# Designing a minibinder against an HK97 gp10 family phage protein

An arginine stands on one of the target's helices, a charged landmark at the end of a largely hydrophobic stretch of surface. The target is an HK97 gp10 family phage protein from Nocardioidaceae, and its designed partner is a 92-residue minibinder. Every structure and binding outcome described here comes from computation, not measurement.

Target sequence: MRIRVIHSIDELVRDLNRIPVLASRDARDAVRHGAMTGNLIAKEHARGKSGRHGKHYPRSFTWDRPAQSLFGGAGWSADYGPLPGRRQGGMSFEEGSRNQPAHGDLEASRTPAIGVVAQDVRRAMDDWFWPGRG

Starting binder: GDDDDDDAGYDIVLLPPPPRPVRINGRTLLVQIIIWIIQNPRTGRILAFFNIYVLGDFDDFSEDDRDELDEAIRRIRRESRRRARRYIRRER

Predicted starting complex, target first:
Amino acid sequence: MRIRVIHSIDELVRDLNRIPVLASRDARDAVRHGAMTGNLIAKEHARGKSGRHGKHYPRSFTWDRPAQSLFGGAGWSADYGPLPGRRQGGMSFEEGSRNQPAHGDLEASRTPAIGVVAQDVRRAMDDWFWPGRG
Amino acid sequence: GDDDDDDAGYDIVLLPPPPRPVRINGRTLLVQIIIWIIQNPRTGRILAFFNIYVLGDFDDFSEDDRDELDEAIRRIRRESRRRARRYIRRER
């Protein structure tokens, strides 16, 4: 038995060529959903923590569309959280400073965000193995 | 600690479905997909990717091959986790 990593569809018979394509599409969609959900949770958490001093901070939260990963292999990444170019968009509220305790907004969003990605991928996997089965 | 303890707050989730037989051109191949998800706690960045492995020809598989198959799956899972940890070090 020889094990190898196959990233090229050409080494597989036609019916298997679709598995990597479907997995990549569904991973992209799952990452998008995770980033959107994580951002929503973190932004709402920031709204609860921000006072007069940080009144613009929650509005700095955004999420990015997925980008294809620079790692070898088929992968996707998306960022979410405070955007540095927006008013009060920085990490000082998350981490804390001399003038305020740490918010922990991104920290609060971690488990739900990764859970959404994992759940979406689990739901999609049946179609990868039996594409076109109907 | 060293690299074993140095996830630095990153979350790593491996989603390996069990290997599945896939019929191709009159042959049945045993295929394994491994997916892992990494999340950076400081930036919110989520990275997901997958690798596909062909473990062998299922028609040639006998009960005597089960221990080798289980060992191959364990090795693939360990390698996948090591790759995840290397990516974390590069992201730091």

Each mutant is built on, and compared with, the working design, meaning the best binder so far. Mutations always refer to the binder.

## The loop and the paired strand

What does P41Q do in a binder loop where Pro41 only grazes the target's Leu106 and Arg110?

Result: It is predicted to strengthen binding and enters the working design. Gln41 makes a backbone hydrogen bond to target Arg110, replacing one from binder Gly9, and binder Gly44 pairs with the backbone of target Tyr80. Removing proline's rigid ring may help the loop settle, at least in this sequence.

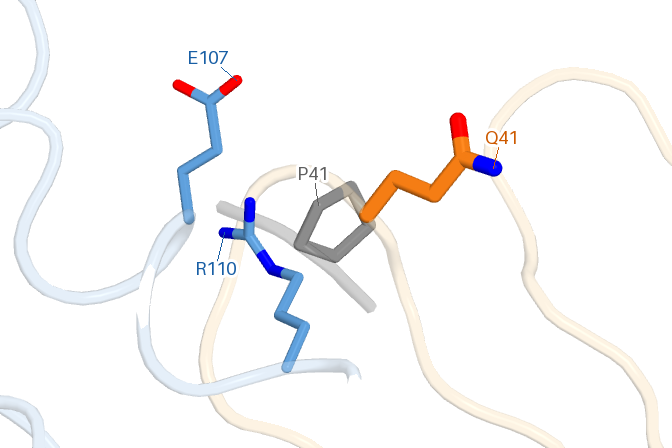
P41Q near target Glu107 and Arg110, with the old side chain in gray, the new one in orange and target residues in blue. Each close-up shows one of several predicted models, with close polar atoms joined by dashes; the description keeps to bonds found in a majority of the models.

Binder Gly44 now pairs with target Tyr80, while binder Phe50 rests on the target's Ala23, Ser24 and Ala74. What happens when G44E/F50W enlarges both?

Result: The pair is predicted to weaken binding greatly and is dropped. The complex cannot be modelled with confidence, so there are no contacts to interpret, and neither mutation can be singled out.

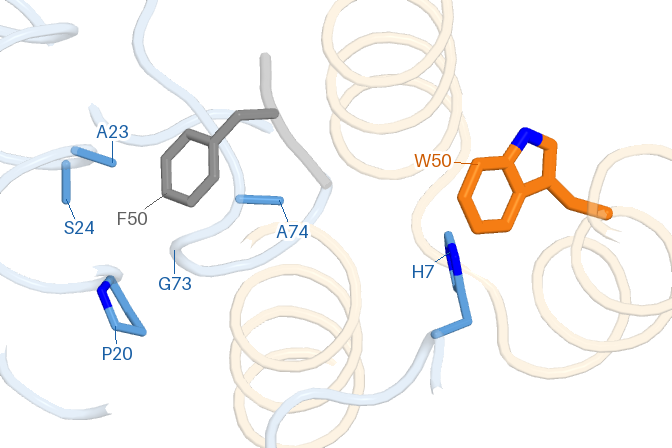
F50W laid onto the earlier design's pose, near target Pro20, Ala23, Ser24 and Ala74.

Along the same binder strand, Leu47 lies against target Ser77, and Ala48 pairs with the backbone of target Trp76. How does L47T/A48V fare?

Result: This mutant is predicted to strengthen binding and becomes the working design. Thr47 hydrogen-bonds to Ser77, while Val48 keeps the backbone pairing and reaches the target's Ala27 and Val31. Both new residues are beta-branched, which suits a strand, and each matches its neighbors in polarity. Either or both could explain the gain.

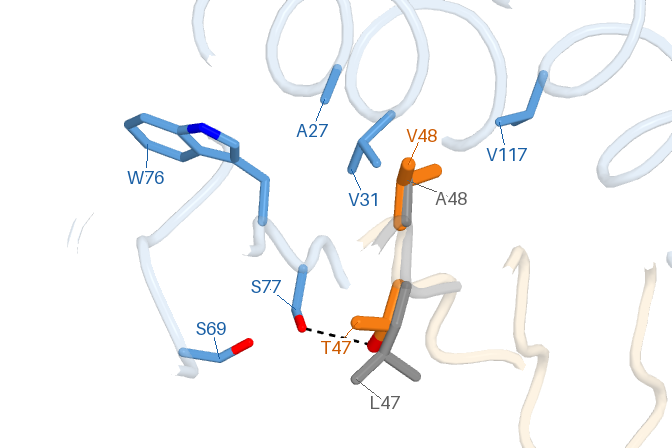
L47T and A48V with target Ala27, Val31, Trp76 and Ser77.

## The hydrophobic face and its margins

Binder Ile35 sits against the target's Val121 and Trp128, while Tyr87, on the binder's helix, skims the target's Ser69 and Ser77. What follows from I35K/Y87F?

Result: It is predicted to weaken binding sharply and is set aside. Lys35 lies on target Val121 and Met125, and Phe87 meets target Phe71. A charge among hydrophobic side chains is the likely cost, since lysine gives up water without finding a partner, though it is not tested alone.

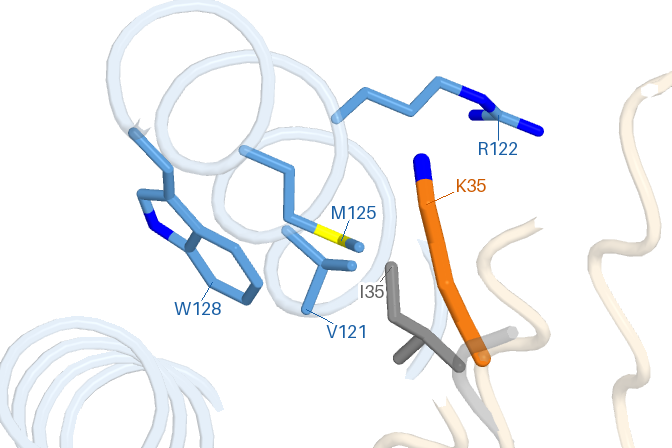
I35K among target Val121, Arg122, Met125 and Trp128.

What about D11P/F61L, given that binder Asp11 forms a salt bridge with target Arg110 and binder Phe61 touches target Met1?

Result: These mutations are predicted to weaken binding, and neither is kept. Pro11 has no lasting target contact, Leu61 only brushes target Ile9, and binder Gln39 loses its hydrogen bond to target Tyr80. The missing salt bridge, a proline in a strand and reduced packing could all contribute.

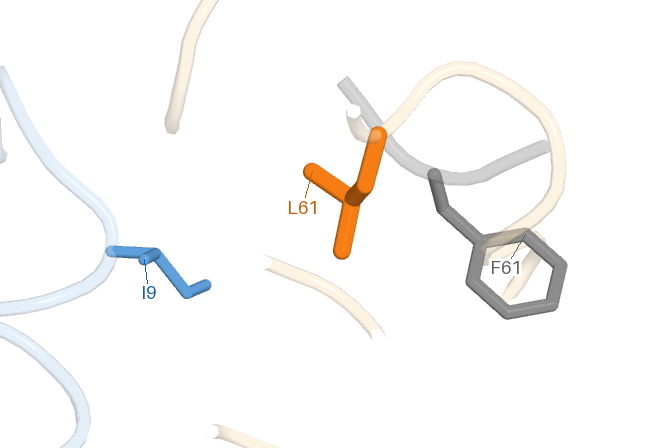
F61L near target Ile9, with the old binder laid onto the new pose.

Ile76, on the binder's helix, leans on target Val5. What does shortening it with I76A do?

Result: The mutation is predicted to weaken binding, so Ile76 stays. The binder shifts, leaving Ala76 in faint contact with target Leu16 and Pro20, and binder Ile24 comes away from Leu16. The larger side chain probably helps hold the binder in position.

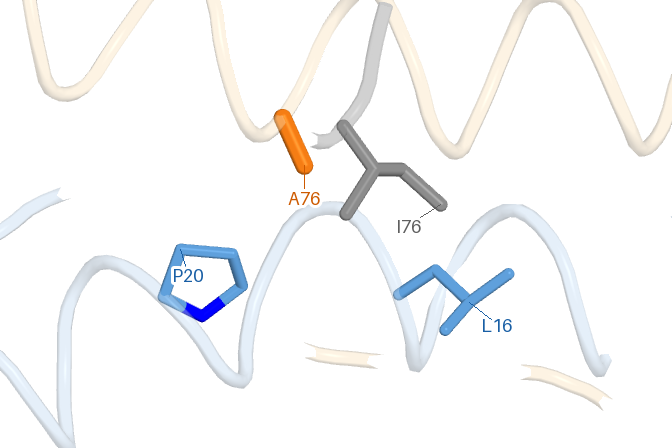
I76A near target Leu16 and Pro20, with the old binder laid onto the new pose.

## Around the target's Arg110

In the working design, Gly44 has only a glancing contact with target Tyr80. What comes of giving it a side chain with G44Q?

Result: Predicted binding is about the same, and the mutant is not adopted. Gln44 lies against target Tyr80 and Leu106 and hydrogen-bonds to Arg110. However, the pose shifts, separating binder Ile46 from Tyr80 and breaking the hydrogen bond between binder Thr47 and target Ser77. Gains and losses may cancel.

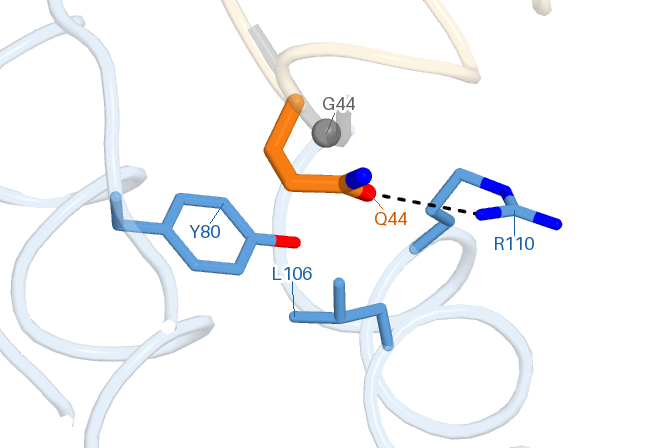
G44Q with target Tyr80, Leu106 and Arg110.

Binder Gln41 touches target Arg110 and makes a backbone hydrogen bond to it. What if Q41P restores the proline?

Result: Binding is predicted to change little, and Gln41 remains. Pro41 makes scant contact with target Glu107 and Arg110, but binder Gly44 regains its backbone bond to target Tyr80, perhaps compensating. Glutamine's earlier advantage seems to depend on the surrounding sequence.

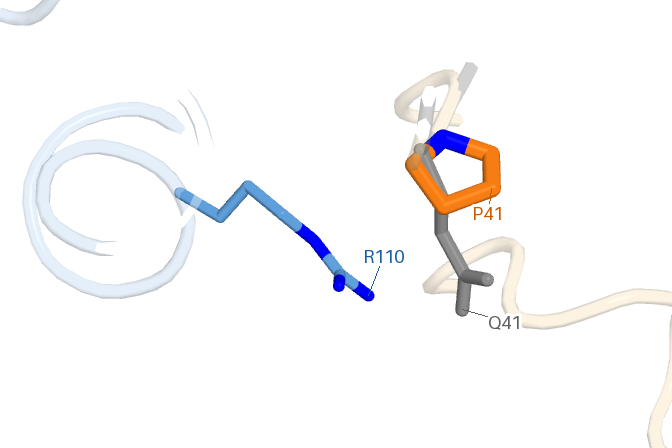
Q41P beside target Arg110.

Binder Pro16 sits in a loop without a stable target contact, and Gly44 still grazes target Tyr80. What should we expect of P16E/G44Q?

Result: Together they are predicted to strengthen binding, and both join the working design. Gln44 again engages the target's Tyr80, Leu106 and Arg110, this time without the shift or the losses elsewhere. Glu16 finds no steady partner. Since G44Q alone makes little difference, P16E appears to matter, but its contacts do not explain how.

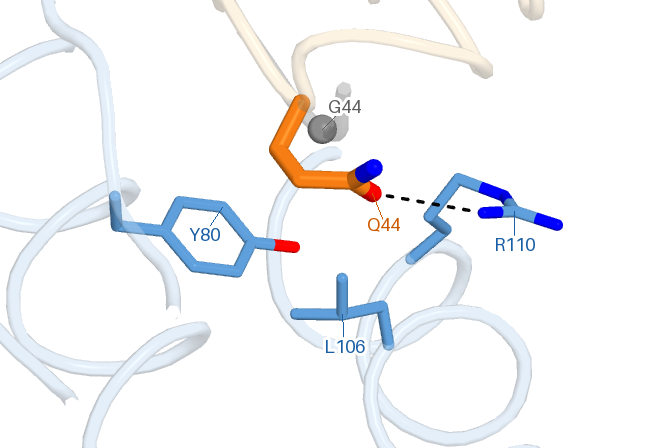
G44Q beside the target's Tyr80, Leu106 and Arg110.

## The binder's helix and the adjoining strand

On the binder's helix, Glu68 lightly touches target Met1 and Ile3, and Arg90 has no regular target partner. Where does E68R/R90Y lead?

Result: The mutant is predicted to weaken binding and is discarded. Arg68 forms a salt bridge with target Asp10, while Tyr90 stays unengaged. The binder moves, losing its packing of Ile24 on target Leu16 and of Ile46 on target Tyr80. The new bridge apparently cannot make up for the rearrangement.

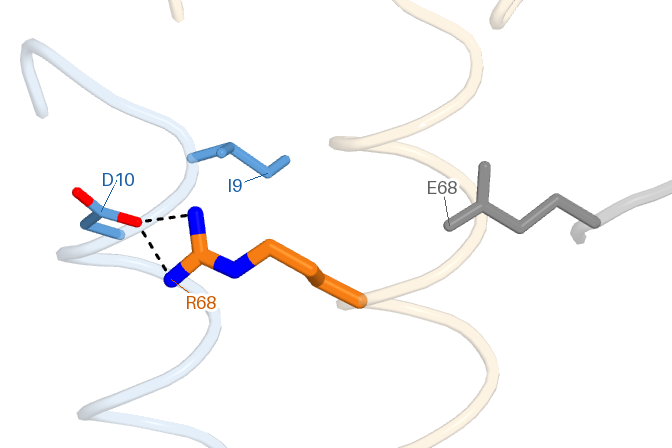
E68R near target Ile9 and Asp10, with the old binder laid onto the new pose.

Binder Gln44 contacts the target's Tyr80, Leu106 and Arg110, and Thr47 hydrogen-bonds to target Ser77. What does reverting both with Q44G/T47L do?

Result: The reversion is predicted to weaken binding, so Gln44 and Thr47 are retained. Gly44 pairs with the Tyr80 backbone and Leu47 rests on Ser77, but neither can offer a side-chain hydrogen bond. This suggests that polar side chains are useful here, without separating their contributions.

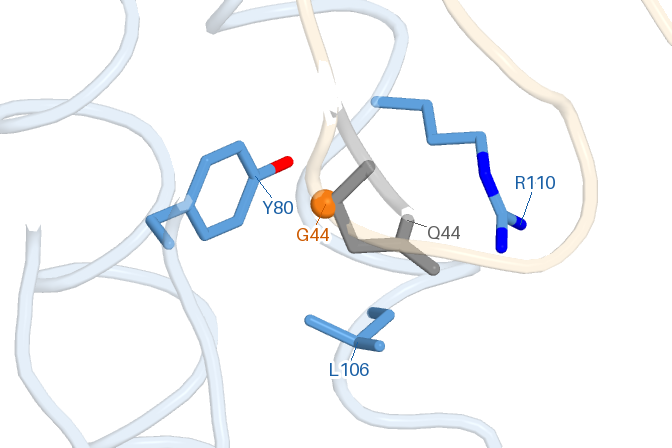
Q44G with target Tyr80, Leu106 and Arg110.

How does F50Y/E68F compare, when binder Phe50 covers the target's Ala23, Ser24 and Ala74, and Glu68 just reaches target Met1 and Ile3?

Result: Predicted binding holds roughly level, and the working design stands. Tyr50 keeps the packing and hydrogen-bonds to the backbones of Ser24 and Ala74. Phe68 settles on Met1 and Ile3, but binder Leu55, Phe61 and Leu69 lose contacts with that same patch, so it may merely replace existing packing.

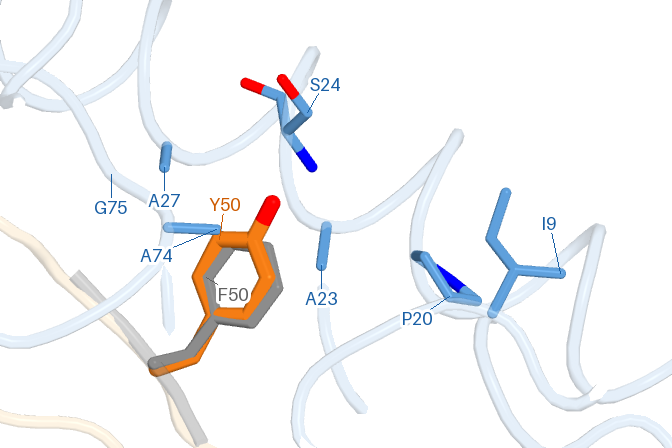
F50Y among target Pro20, Ala23, Ser24, Ala27 and Ala74.

Binder Asp65 touches target Met1 and hydrogen-bonds to its backbone. What is the effect of D65V?

Result: No appreciable change in binding is predicted, and Asp65 is kept. Val65 has no persistent target contact, which suggests that this bond to the tip of the target's chain contributes little.

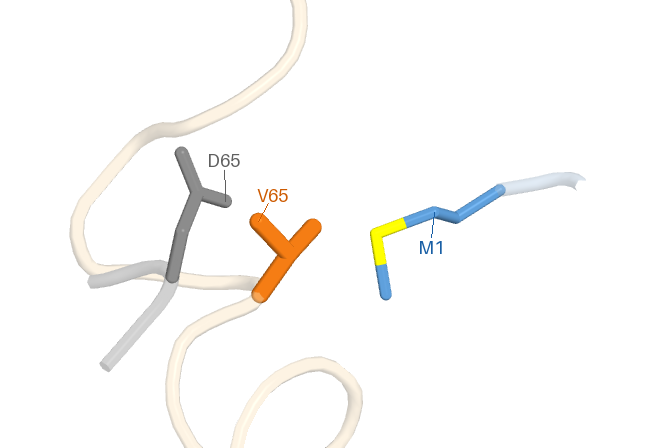
D65V beside target Met1.

Binder Arg42 skims target Met91, and Phe49 lies loosely by the target's Phe71, Ala74 and Gly75. What does the conservative pair R42K/F49Y bring?

Result: It is predicted to weaken binding and goes no further. Lys42 still skims Met91, and Tyr49 only brushes target Trp76. The pose shifts, costing binder Ile46 its contact with target Tyr80 and binder Thr47 its bond to target Ser77. Those losses may account for the outcome, but the local contacts do not explain the shift.

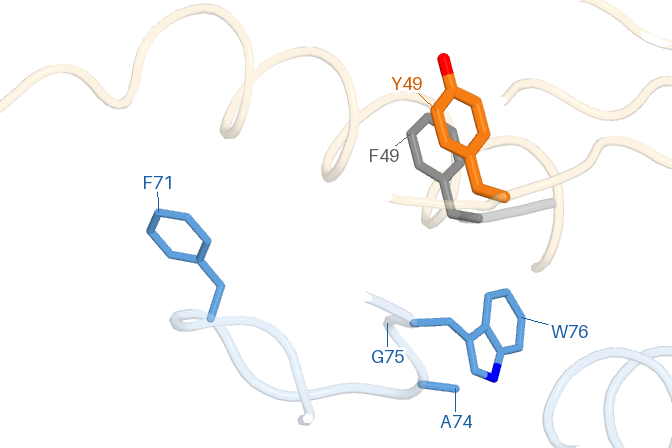
F49Y near target Phe71, Ala74, Gly75 and Trp76.

Like Phe49, binder Gly56 makes only marginal contact, in its case with target Met1 and Arg2. What happens with F49R/G56P?

Result: This pair is predicted to weaken binding severely and is rejected. The binder takes a different pose, with Arg49 against target Phe71 and Ser77 and no steady partner for Pro56. Proline may distort the strand, or arginine may favor another arrangement; this mutant cannot distinguish the two.

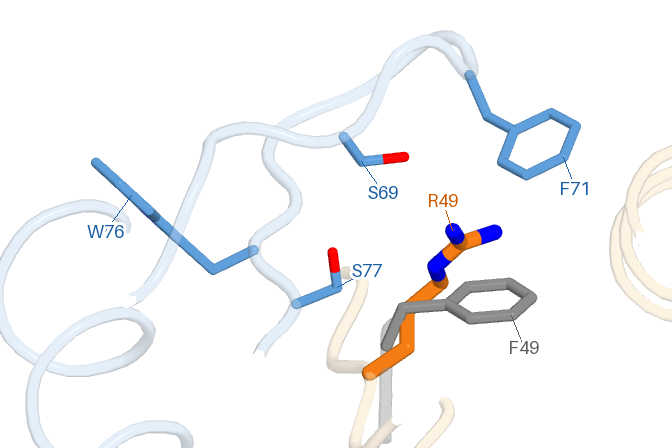
F49R near target Ser69, Phe71, Trp76 and Ser77, with the old binder laid onto the new pose.

What if F50S/E68F removes the binder's ring from target Ala23, Ser24 and Ala74, and adds one where Glu68 grazes target Met1 and Ile3?

Result: Binding is predicted to stay much the same, and neither mutation is taken up. Ser50 scarcely reaches Ala23 and Ala74, and Phe68 hardly meets Ile3. The ring at position 50 seems dispensable, at least alongside E68F.

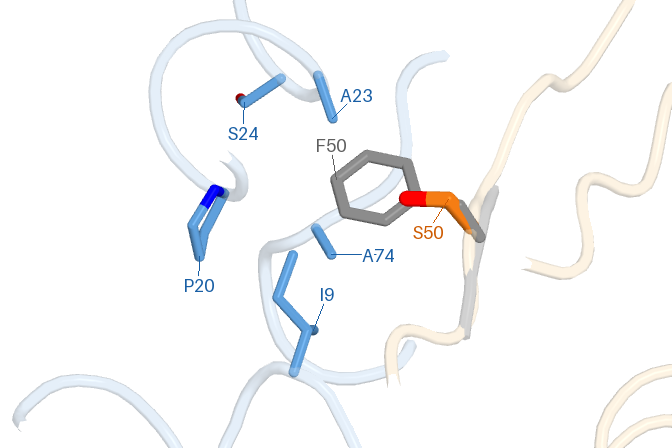
F50S with target Pro20, Ala23, Ser24 and Ala74.

Arg83, on the binder's helix, lies against target His7. How does the design respond to R83A?

Result: The mutation is predicted to weaken binding, so Arg83 stays. Ala83 only grazes target Ser69, and the binder shifts, losing the contacts of its Ile24 with target Leu16 and its Ile46 with target Tyr80. As at position 76, a larger side chain may steady the whole pose.

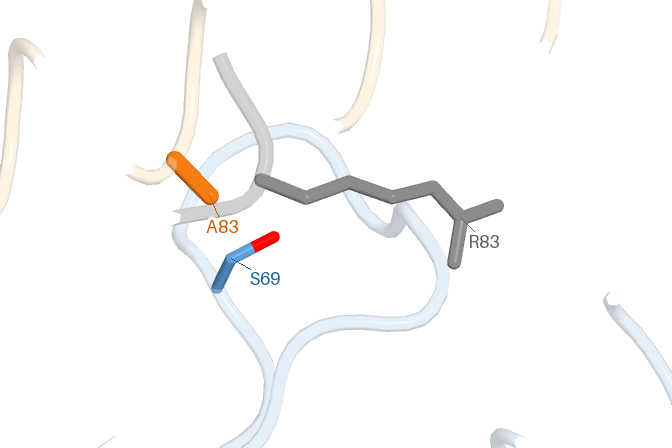
R83A near target Ser69, with the old binder laid onto the new pose.

## The whole interface

The best design carries P16E/P41Q/G44Q/L47T/A48V, a combination predicted to strengthen binding greatly over the start.

Final binder: GDDDDDDAGYDIVLLEPPPRPVRINGRTLLVQIIIWIIQNQRTQRITVFFNIYVLGDFDDFSEDDRDELDEAIRRIRRESRRRARRYIRRER

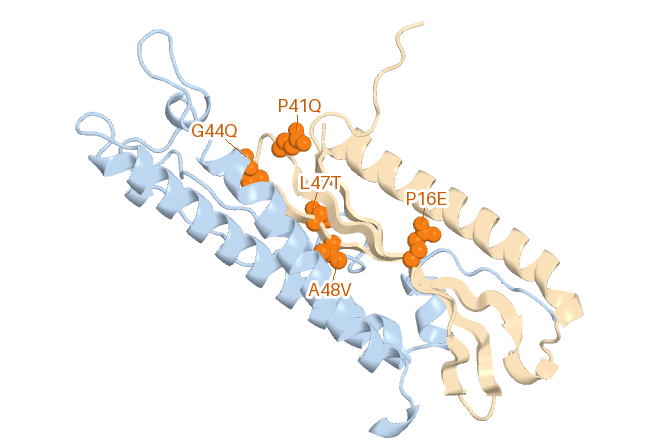
The final complex, with the target in pale blue, the binder in pale orange and side chains that differ from the start as orange spheres.

What, then, does this target want? The predictions favor a binder strand whose Ile46 and Val48 pair with the backbone of target Ala78 and Trp76 and present hydrophobic side chains to the target's helices. Between them, they favor a small polar residue, Thr47, facing target Ser77. Around target Arg110, the preferred binder offers acidic Asp11 and polar Gln44, the latter helping when accompanied by Glu16.

Binder Ile33, Ile35 and Ile37 cover the target's hydrophobic face from Ile114 to Phe129, while hydrophobic Ile76 and long Arg83 hold target Val5 and His7. Binder positions 41, 50 and 65 tolerate some substitutions. The predictions argue against trimming 76 or 83 to alanine and, on the less certain evidence of paired mutations, against a charge at 35, proline at strand positions 11 and 56, replacing Phe49, or combining Glu44 with Trp50. Above all, they favor new contacts that leave the existing pose intact.